A nanobody against Mini-ribonuclease 3

Our target was Mini-ribonuclease 3, a small member of the RNase III family of RNA-cutting enzymes. The site was a largely helical surface where hydrophobic side chains lay among charged and polar ones. Every structure and every effect on binding described here came from a computer prediction of the complex, and none was measured.

The target had this sequence: MNTTTLAYMGDAIYEAYVRAHLLRSGTTDTNRLHRAAVAYVRADAQAAAVRELLPSLPEEEQSLVRRARNKRSISKAKNADPVTYKWATAFEALIGYLFLAGKTEQMEEIITRAIQSTGGANGKKTGEESVSGPAGRLLSDQPRSDKGSG

The starting binder, a nanobody of 123 residues, had this one: QLQLQESGPGLVKPSETLSLTCTVSGGLVNLLFVYWSWIRQPPGKGLEWIGHIDYLLITKYNPSLENRVTISVDTSKNQFSLKLSSVTAADTAVYYCARSHAGQRNPLAFDYRGQGTLVTVSS

Backbone model:
């Protein structure tokens, strides 16, 4: 199965896990759920997650990630870093592969690490560093769906 | 393969706090959608569920024990722990740590369990 199709599946699977996580964390309003999910599924969050995970993956999965990252993109994201977009697509392809291969335990470990990495960067400020500008941080003038065709 | 190992003192004096740690190998203690549980088996009795904690650090305790129990997680060491305060001889038991999936209704239905550690409460 080609990596573009795997990324298509992985996008749906990761979104479902992110939403389930946010629901269990107490976010029950649909509009807030949608907005909160963007922080996890946007290209830079996914790219950061897979770059951190790559060295720990079995060789077959590292090869999959590299092939998906190197695949020629059909569409280009406006204002998005093309390297970041390619890495985000590779993250989704990895999730799609693990799901379809029935490697559920590994897939959930990877999703756990990705969610914790994103939530830690956005949510935990006590004792780590002060984050200024709360008015702008939600902002995301960053379109969450810029790479979201994946 | 996921492995769970209990550790802690095997002898605790009455009125003191029983403290156990479960070390998780081959998996993540902060894995989403699982529960990390403590259970015990007093001599000659069946298994008793003590409580659990999930990856959001949300705890649930056996109502008969809840005023004496604390379960916590240390993600940096990949461990979770039990503290049971004000122990008496009735707290003498084999203590087990265990994992279950969030969809499991039976609090004693585990997919992984440690080998257990005997804790004796005696002066």
């Amino acid at each position: 199965m080609n990596t573009t199709t795997l990324a298509y599946m992985g996008d749906a699977i990761y979104e479902a896990y992110v939403r389930a996580h946010l629901l269990r964390s107490g976010t029950t309003d649909t509009n807030r759920l949608h907005r909160a999910a963007v922080a996890y599924v946007r290209a830079d969050a996914q790219a950061a997650a897979v770059r951190e995970l790559l060295p720990s993956l079995p060789e077959e999965e590292q090869s999959l990630v590299r092939r998906a990252r190197n695949k020629r993109s059909i569409s280009k994201a406006k204002n998005a870093d093309p390297v970041t977009y390619k890495w985000a697509t590779a993250f989704e392809a990895l999730i799609g592969y693990l799901f379809l291969a029935g490697k559920t335990e590994q897939m959930e470990e990877i999703i756990t690490r990705a969610i914790q990495s994103t939530g830690g960067a956005n949510g935990k400020k006590t004792g780590e560093e002060s984050v200024s500008g709360p008015a702008g941080r939600l902002l995301s003038d960053q379109p969450r769906s810029d790479k979201g065709s994946g | 393969q996921l492995q769970l190992q209990e550790s802690g003192p095997g002898l605790v004096k009455p009125s003191e706090t029983l403290s156990l740690t479960c070390t998780v190998s081959g998996g993540l203690v902060n894995l989403l959608f699982v529960y990390w549980s403590w259970i015990r088996q007093p001599p000659g009795k069946g298994l008793e569920w003590i409580g659990h904690i999930d990856y959001l650090l949300i705890t649930k305790y056996n109502p008969s024990l809840e005023n004496r129990v604390t379960i916590s997680v240390d993600t940096s060491k990949n461990q979770f722990s039990l503290k049971l305060s004000s122990v008496t001889a009735a707290d003498t038991a084999v203590y087990y740590c265990a994992r279950s999936h969030a969809g499991q209704r039976n609090p004693l239905a585990f997919d992984y369990r440690g080998q257990g550690t005997l804790v004796t409460v005696s002066s």

Numbering ran sequentially along each chain, with no antibody scheme. At the start, the binder's first loop, CDR1, laid L28, L31, L32 and F33 against the target's helices. In CDR2, Y55 hydrogen-bonded to target H21 and L56 rested on target R24, while R99 in CDR3 formed a salt bridge with target E105. Each mutant was made from the best design so far and compared with it.

The first mutant combined N30S and L32S in CDR1. N30 had only grazed target T112 and Q116, whereas L32 had nestled against target Y17, I111 and T112, with a backbone hydrogen bond to T112. With both replacements present, the binder's hold was predicted to loosen greatly. No reliable pose emerged, and the starting design stayed. Losing leucine's hydrophobic bulk was the likelier cause, though neither replacement was tested alone.

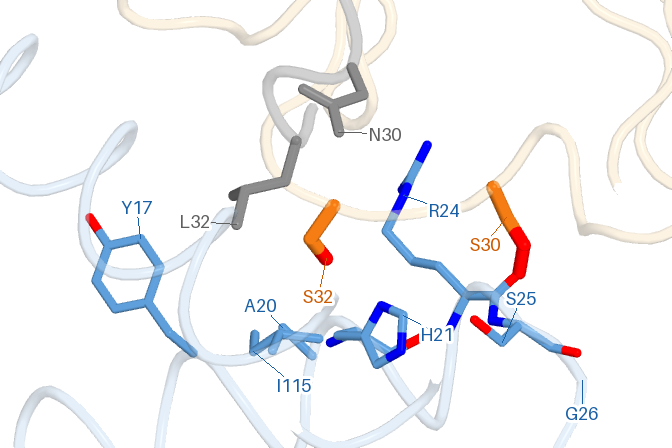
L32S and N30S are shown near target Y17, A20, H21 and R24, with old side chains gray, new ones orange and target residues blue. Throughout, dashed lines are the polar contacts of just the one model drawn; the discussion ignores those that don't recur across predictions.

Next came I58R in CDR2, where isoleucine had made no lasting contact. The change was predicted to help binding, and it was kept. In a shifted pose, arginine hydrogen-bonded to the backbone of target R24, and binder L56 moved from target R24 to S25. A polar side chain probably suited this spot better than a hydrophobic one with nothing to lean on.

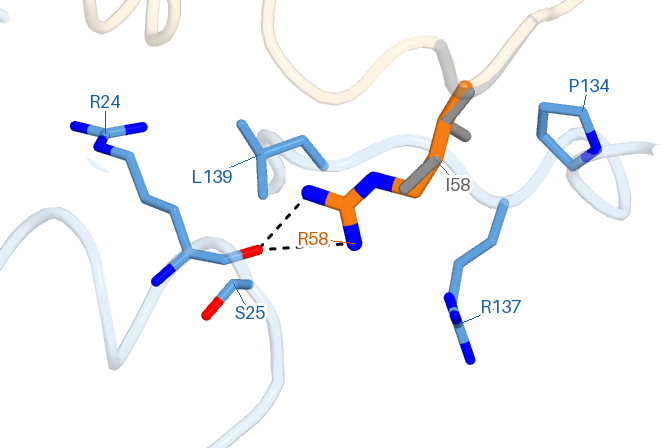
I58R is shown near target R24, S25 and P134, with the old binder laid onto the new pose.

L28V shortened a CDR1 leucine that now lay across target E109, T112 and R113. Our model suggested that this hindered recognition, so leucine stayed. The binder shifted, and valine reached only E109. Even charged and polar residues offer carbon surfaces for packing, and valine was probably too short to span these.

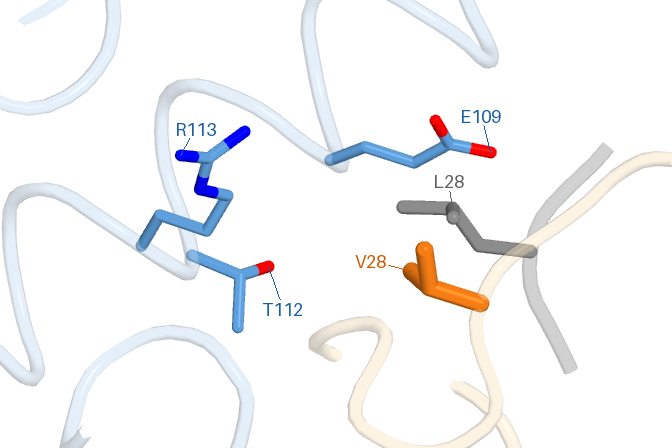
L28V is shown with target E109, T112 and R113.

L28K put lysine in place of the same leucine, beside the same target residues. Predicted binding dropped steeply, and the mutant was set aside. The model could not place the binder with any certainty. Lysine had length enough, but its charge may have been costly to bury, especially near target R113.

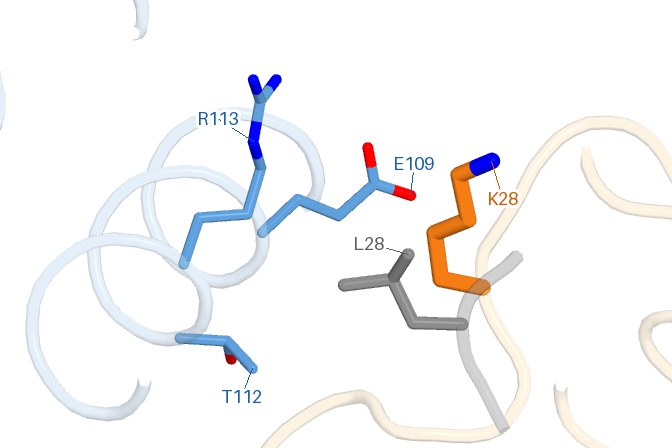
L28K is shown with target E109, T112 and R113.

In CDR3, A102V enlarged an alanine that just brushed target R24. Introducing it was predicted to leave binding about the same. The pose shifted, and both the valine and binder L56 settled against R24. Extra contact brought no evident gain, so alanine remained.

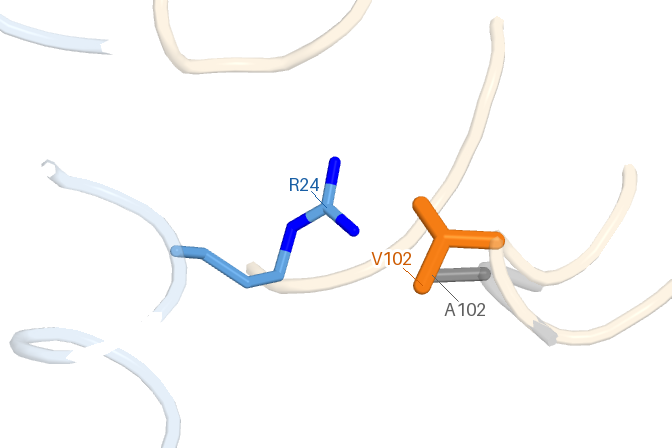
A102V is shown beside target R24, with the old binder laid onto the new pose.

R105L and D111A together removed charges from CDR3, at positions with no steady partner on the target. With them in place, the modelled target was engaged about as well as by the best design so far. The binder took a different pose, but neither new residue found a partner, and the pair was not kept.

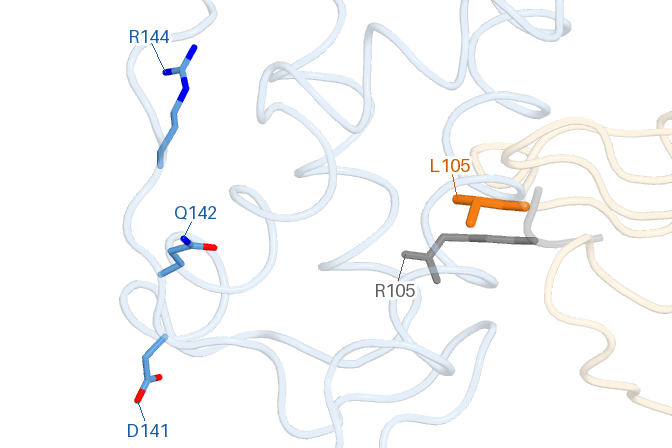
R105L is shown near target D141, Q142 and R144.

A102L returned to the alanine at the fringe of target R24. With leucine present, the binder's grip was expected to hold about steady. The pose shifted, yet leucine also only skimmed R24, which suggested there was no pocket here to fill. Alanine stayed.

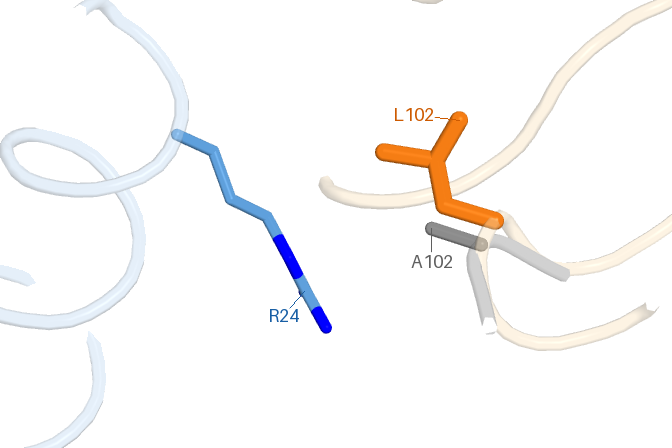
A102L is shown beside target R24.

Y112M replaced a CDR3 tyrosine that had no persistent contact with the target. The change was computed to be roughly neutral for binding. Methionine made no such contact either, despite a shift in pose, so the position seemed to lie outside the interface. Tyrosine was retained.

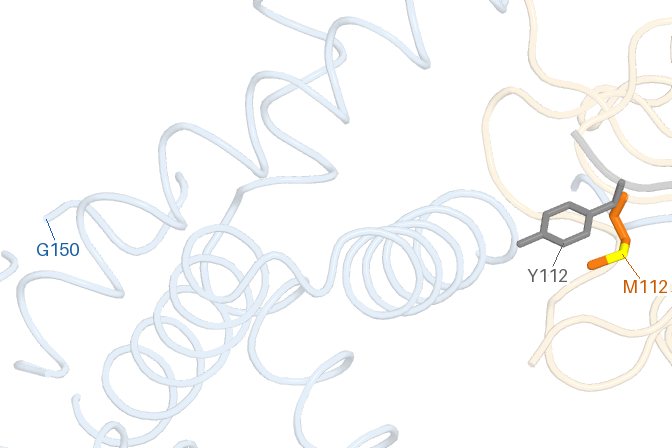
Y112M is shown with target G150.

Back in CDR1, a mutant paired N30D with F33L. N30 had hydrogen-bonded to target Q116, and F33 had lain against target Y17, A20, H21 and R24. Our model suggested that the pair enhanced recognition, and both were carried forward. In the shifted pose, aspartate kept the bond to Q116 and added a salt bridge with target R113, while leucine kept the ring's partners except H21. The charge pairing, an easier fit for the smaller side chain, or both could have been responsible.

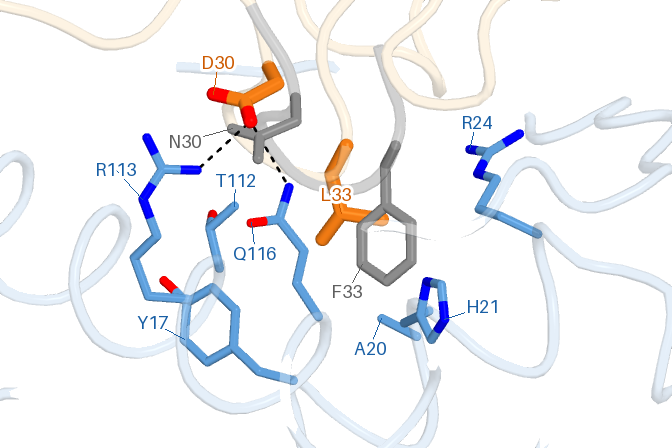
F33L and N30D are shown with target Y17, A20, H21, R24, R113 and Q116.

R58N replaced the CDR2 arginine, which still bonded to the backbone of target R24 and by now also lay against target D141, forming a salt bridge. Predicted binding, given this replacement, stayed about level. The pose shifted and asparagine held none of those contacts, so they did not explain the result. Perhaps polarity mattered more here than any particular bond. Arginine remained in the best design so far.

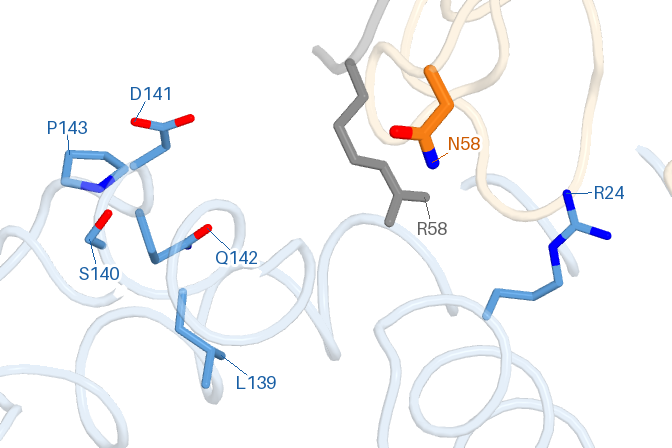
R58N is shown near target R24 and the stretch from L139 to P143.

H101R changed a CDR3 histidine that had no stable contact with the target. Introducing it was predicted to raise binding greatly, and this mutant became the best design so far. The binder shifted, and arginine formed a salt bridge with target E108. Its long, positively charged side chain probably reached an acidic patch that the shorter, mostly neutral histidine could not use.

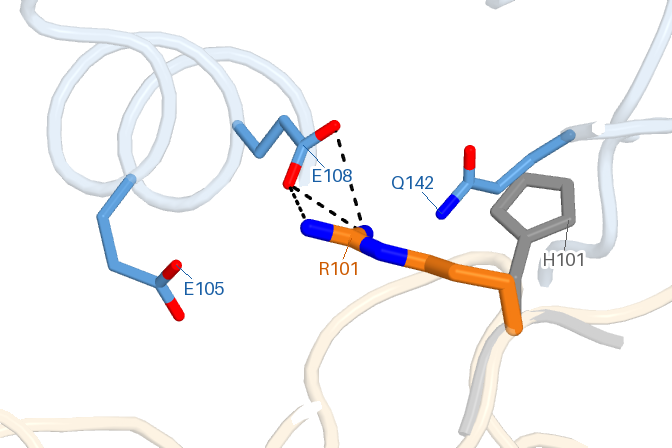
H101R is shown near target E105, E108 and Q142, with the old binder laid onto the new pose.

L33W enlarged the CDR1 leucine seated against target Y17, A20 and R24. With tryptophan in place, the modelled target was engaged far worse than by the best design so far, and leucine stayed. Tryptophan touched the same residues, but the pose shifted and neighbouring binder L32 lost its packing against target Y17 and E108. The large ring seemed to fit only at its neighbour's expense.

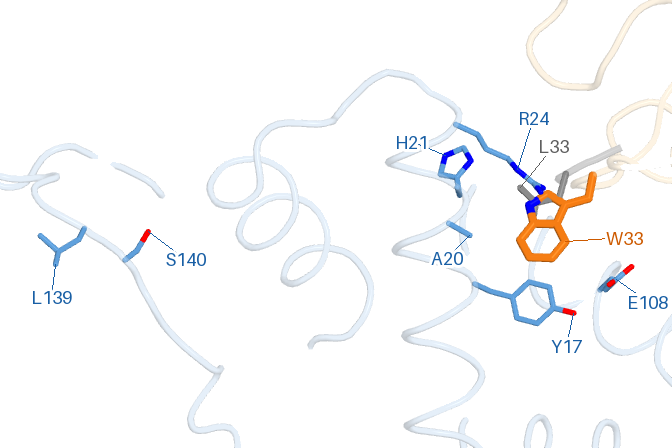
L33W is shown with target Y17, A20, H21, R24 and E108.

R101N replaced the CDR3 arginine paired with target E108. With asparagine present, the binder's hold was predicted to loosen sharply, so arginine was retained. No dependable pose was found. Like histidine, asparagine lacked arginine's reach and firm positive charge, which supported the idea that this salt bridge mattered.

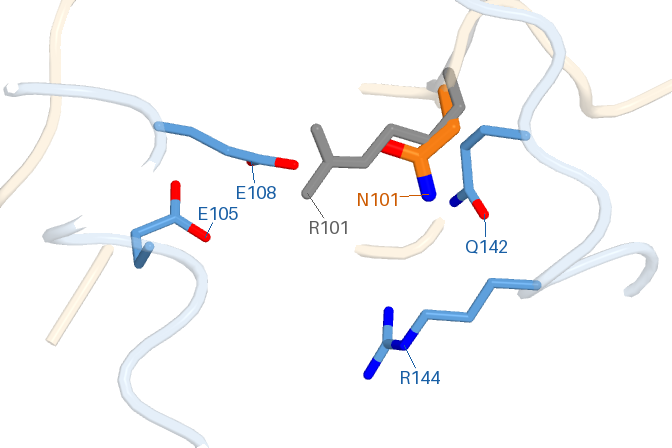
R101N is shown near target E105 and E108, with the mutant laid onto the earlier design's pose.

Another mutant combined Y55W in CDR2 with A109H in CDR3. Y55 had hydrogen-bonded to target H21 and pressed against both H21 and R24, while binder A109 had no regular partner. The double change was predicted to hurt binding and was dropped. Tryptophan kept the hydrogen bond and the R24 contact but no longer packed against H21, and the new histidine found no partner. As the pose shifted, binder L32 again lost target Y17 and E108. Tryptophan's bulk was a plausible cause, though it was not tested separately.

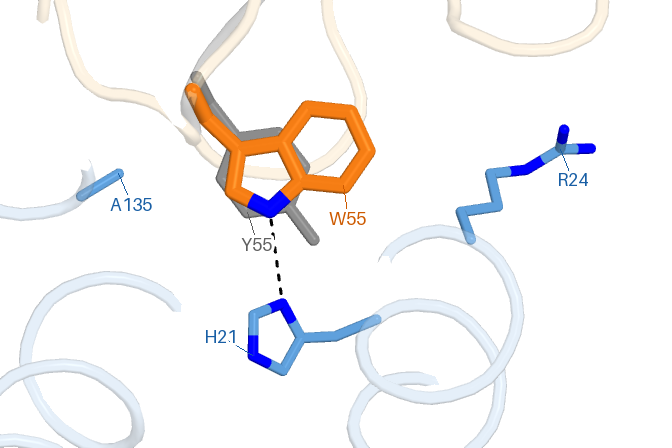
Y55W is shown near target H21, R24 and A135, with the old binder laid onto the new pose.

A102D placed a negative charge where the CDR3 alanine lightly touched target R24. Our model suggested that this had little effect on recognition. In the shifted pose, aspartate formed no salt bridge or other lasting contact. As with valine and leucine, the position appeared too peripheral to matter much, and alanine stayed.

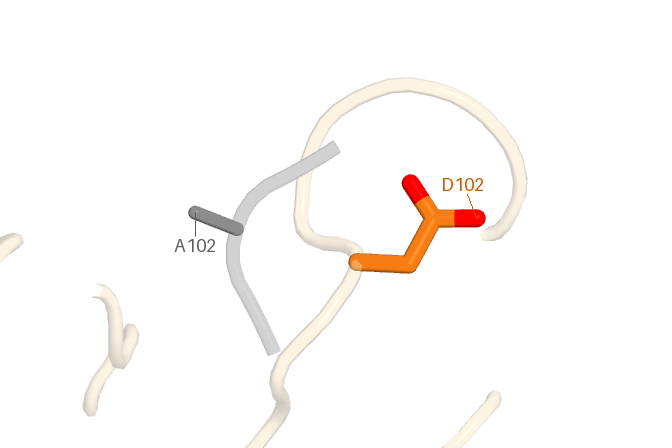
A102D is shown with the old binder laid onto the new pose and no target residue close enough to draw.

L28W in CDR1 came together with N106D in CDR3. L28 had spanned target E109, T112 and R113, while N106 had no steady contact. Predicted binding, given the pair, dropped a long way, and neither was kept. The pose shifted, tryptophan lost T112, and aspartate found no partner, although binder A102 gained a backbone hydrogen bond to target R24. Valine at position 28 had also lost T112, which pointed to a poor fit there, but a cost from N106D could not be excluded.

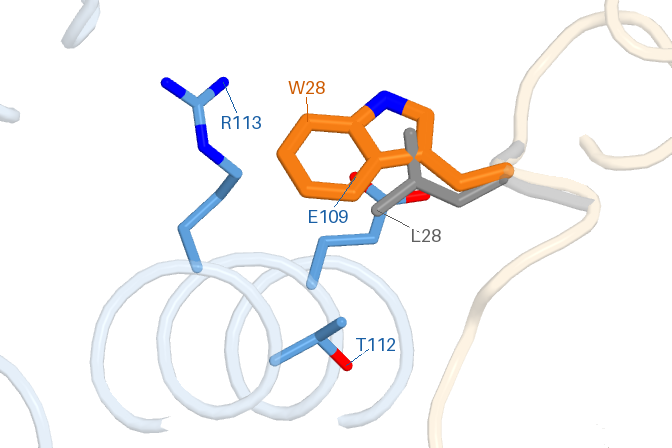
L28W is shown with target E109, T112 and R113.

The best design overall carried N30D, F33L, I58R and H101R. It was predicted to bind far better than the starting design, and its interface was modelled with confidence.

Its sequence was: QLQLQESGPGLVKPSETLSLTCTVSGGLVDLLLVYWSWIRQPPGKGLEWIGHIDYLLRTKYNPSLENRVTISVDTSKNQFSLKLSSVTAADTAVYYCARSRAGQRNPLAFDYRGQGTLVTVSS

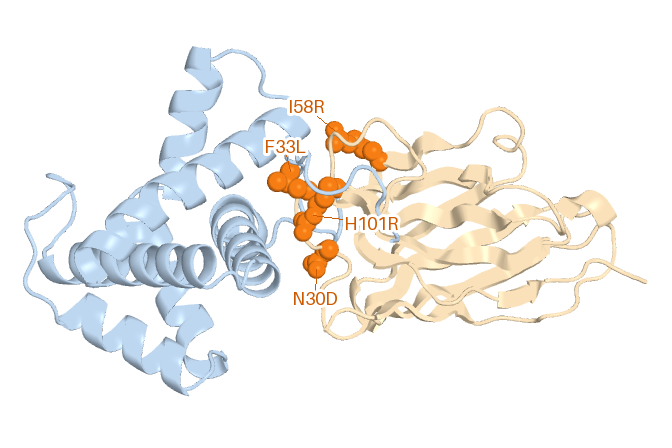
The whole final complex is shown with the target pale blue, the binder pale orange and the side chains that differ from the start as orange spheres.

So what did this target want from a binder? The predictions favored a hydrophobic CDR1 built from medium-sized side chains. Binder L28 lay across target E109, T112 and R113, and binder L31 against target E108 and E109. Binder L32 met target Y17, E108, I111 and T112, and binder L33 met target Y17, A20 and R24.

Around those leucines, the predictions favored complementary polar groups. The clearest case was arginine at binder position 101, facing target E108, alongside the pairing of binder R99 with target E105. Binder Y55 hydrogen-bonded to target H21 and binder D30 to target Q116, although D30's salt bridge did not persist in the final model. Binder position 58 was served about equally by arginine and asparagine, and replacements at binder positions 102, 105, 111 and 112 made little difference.

The predictions argued against a shorter or positively charged side chain at binder position 28, tryptophan at 33, and a shorter, neutral residue at 101. With less certainty, because they came in paired replacements, they also argued against serine at 32 and tryptophan at 28 or 55. Above all, they favored leucines fitted to the helices, with long positive side chains reaching the glutamates beside them.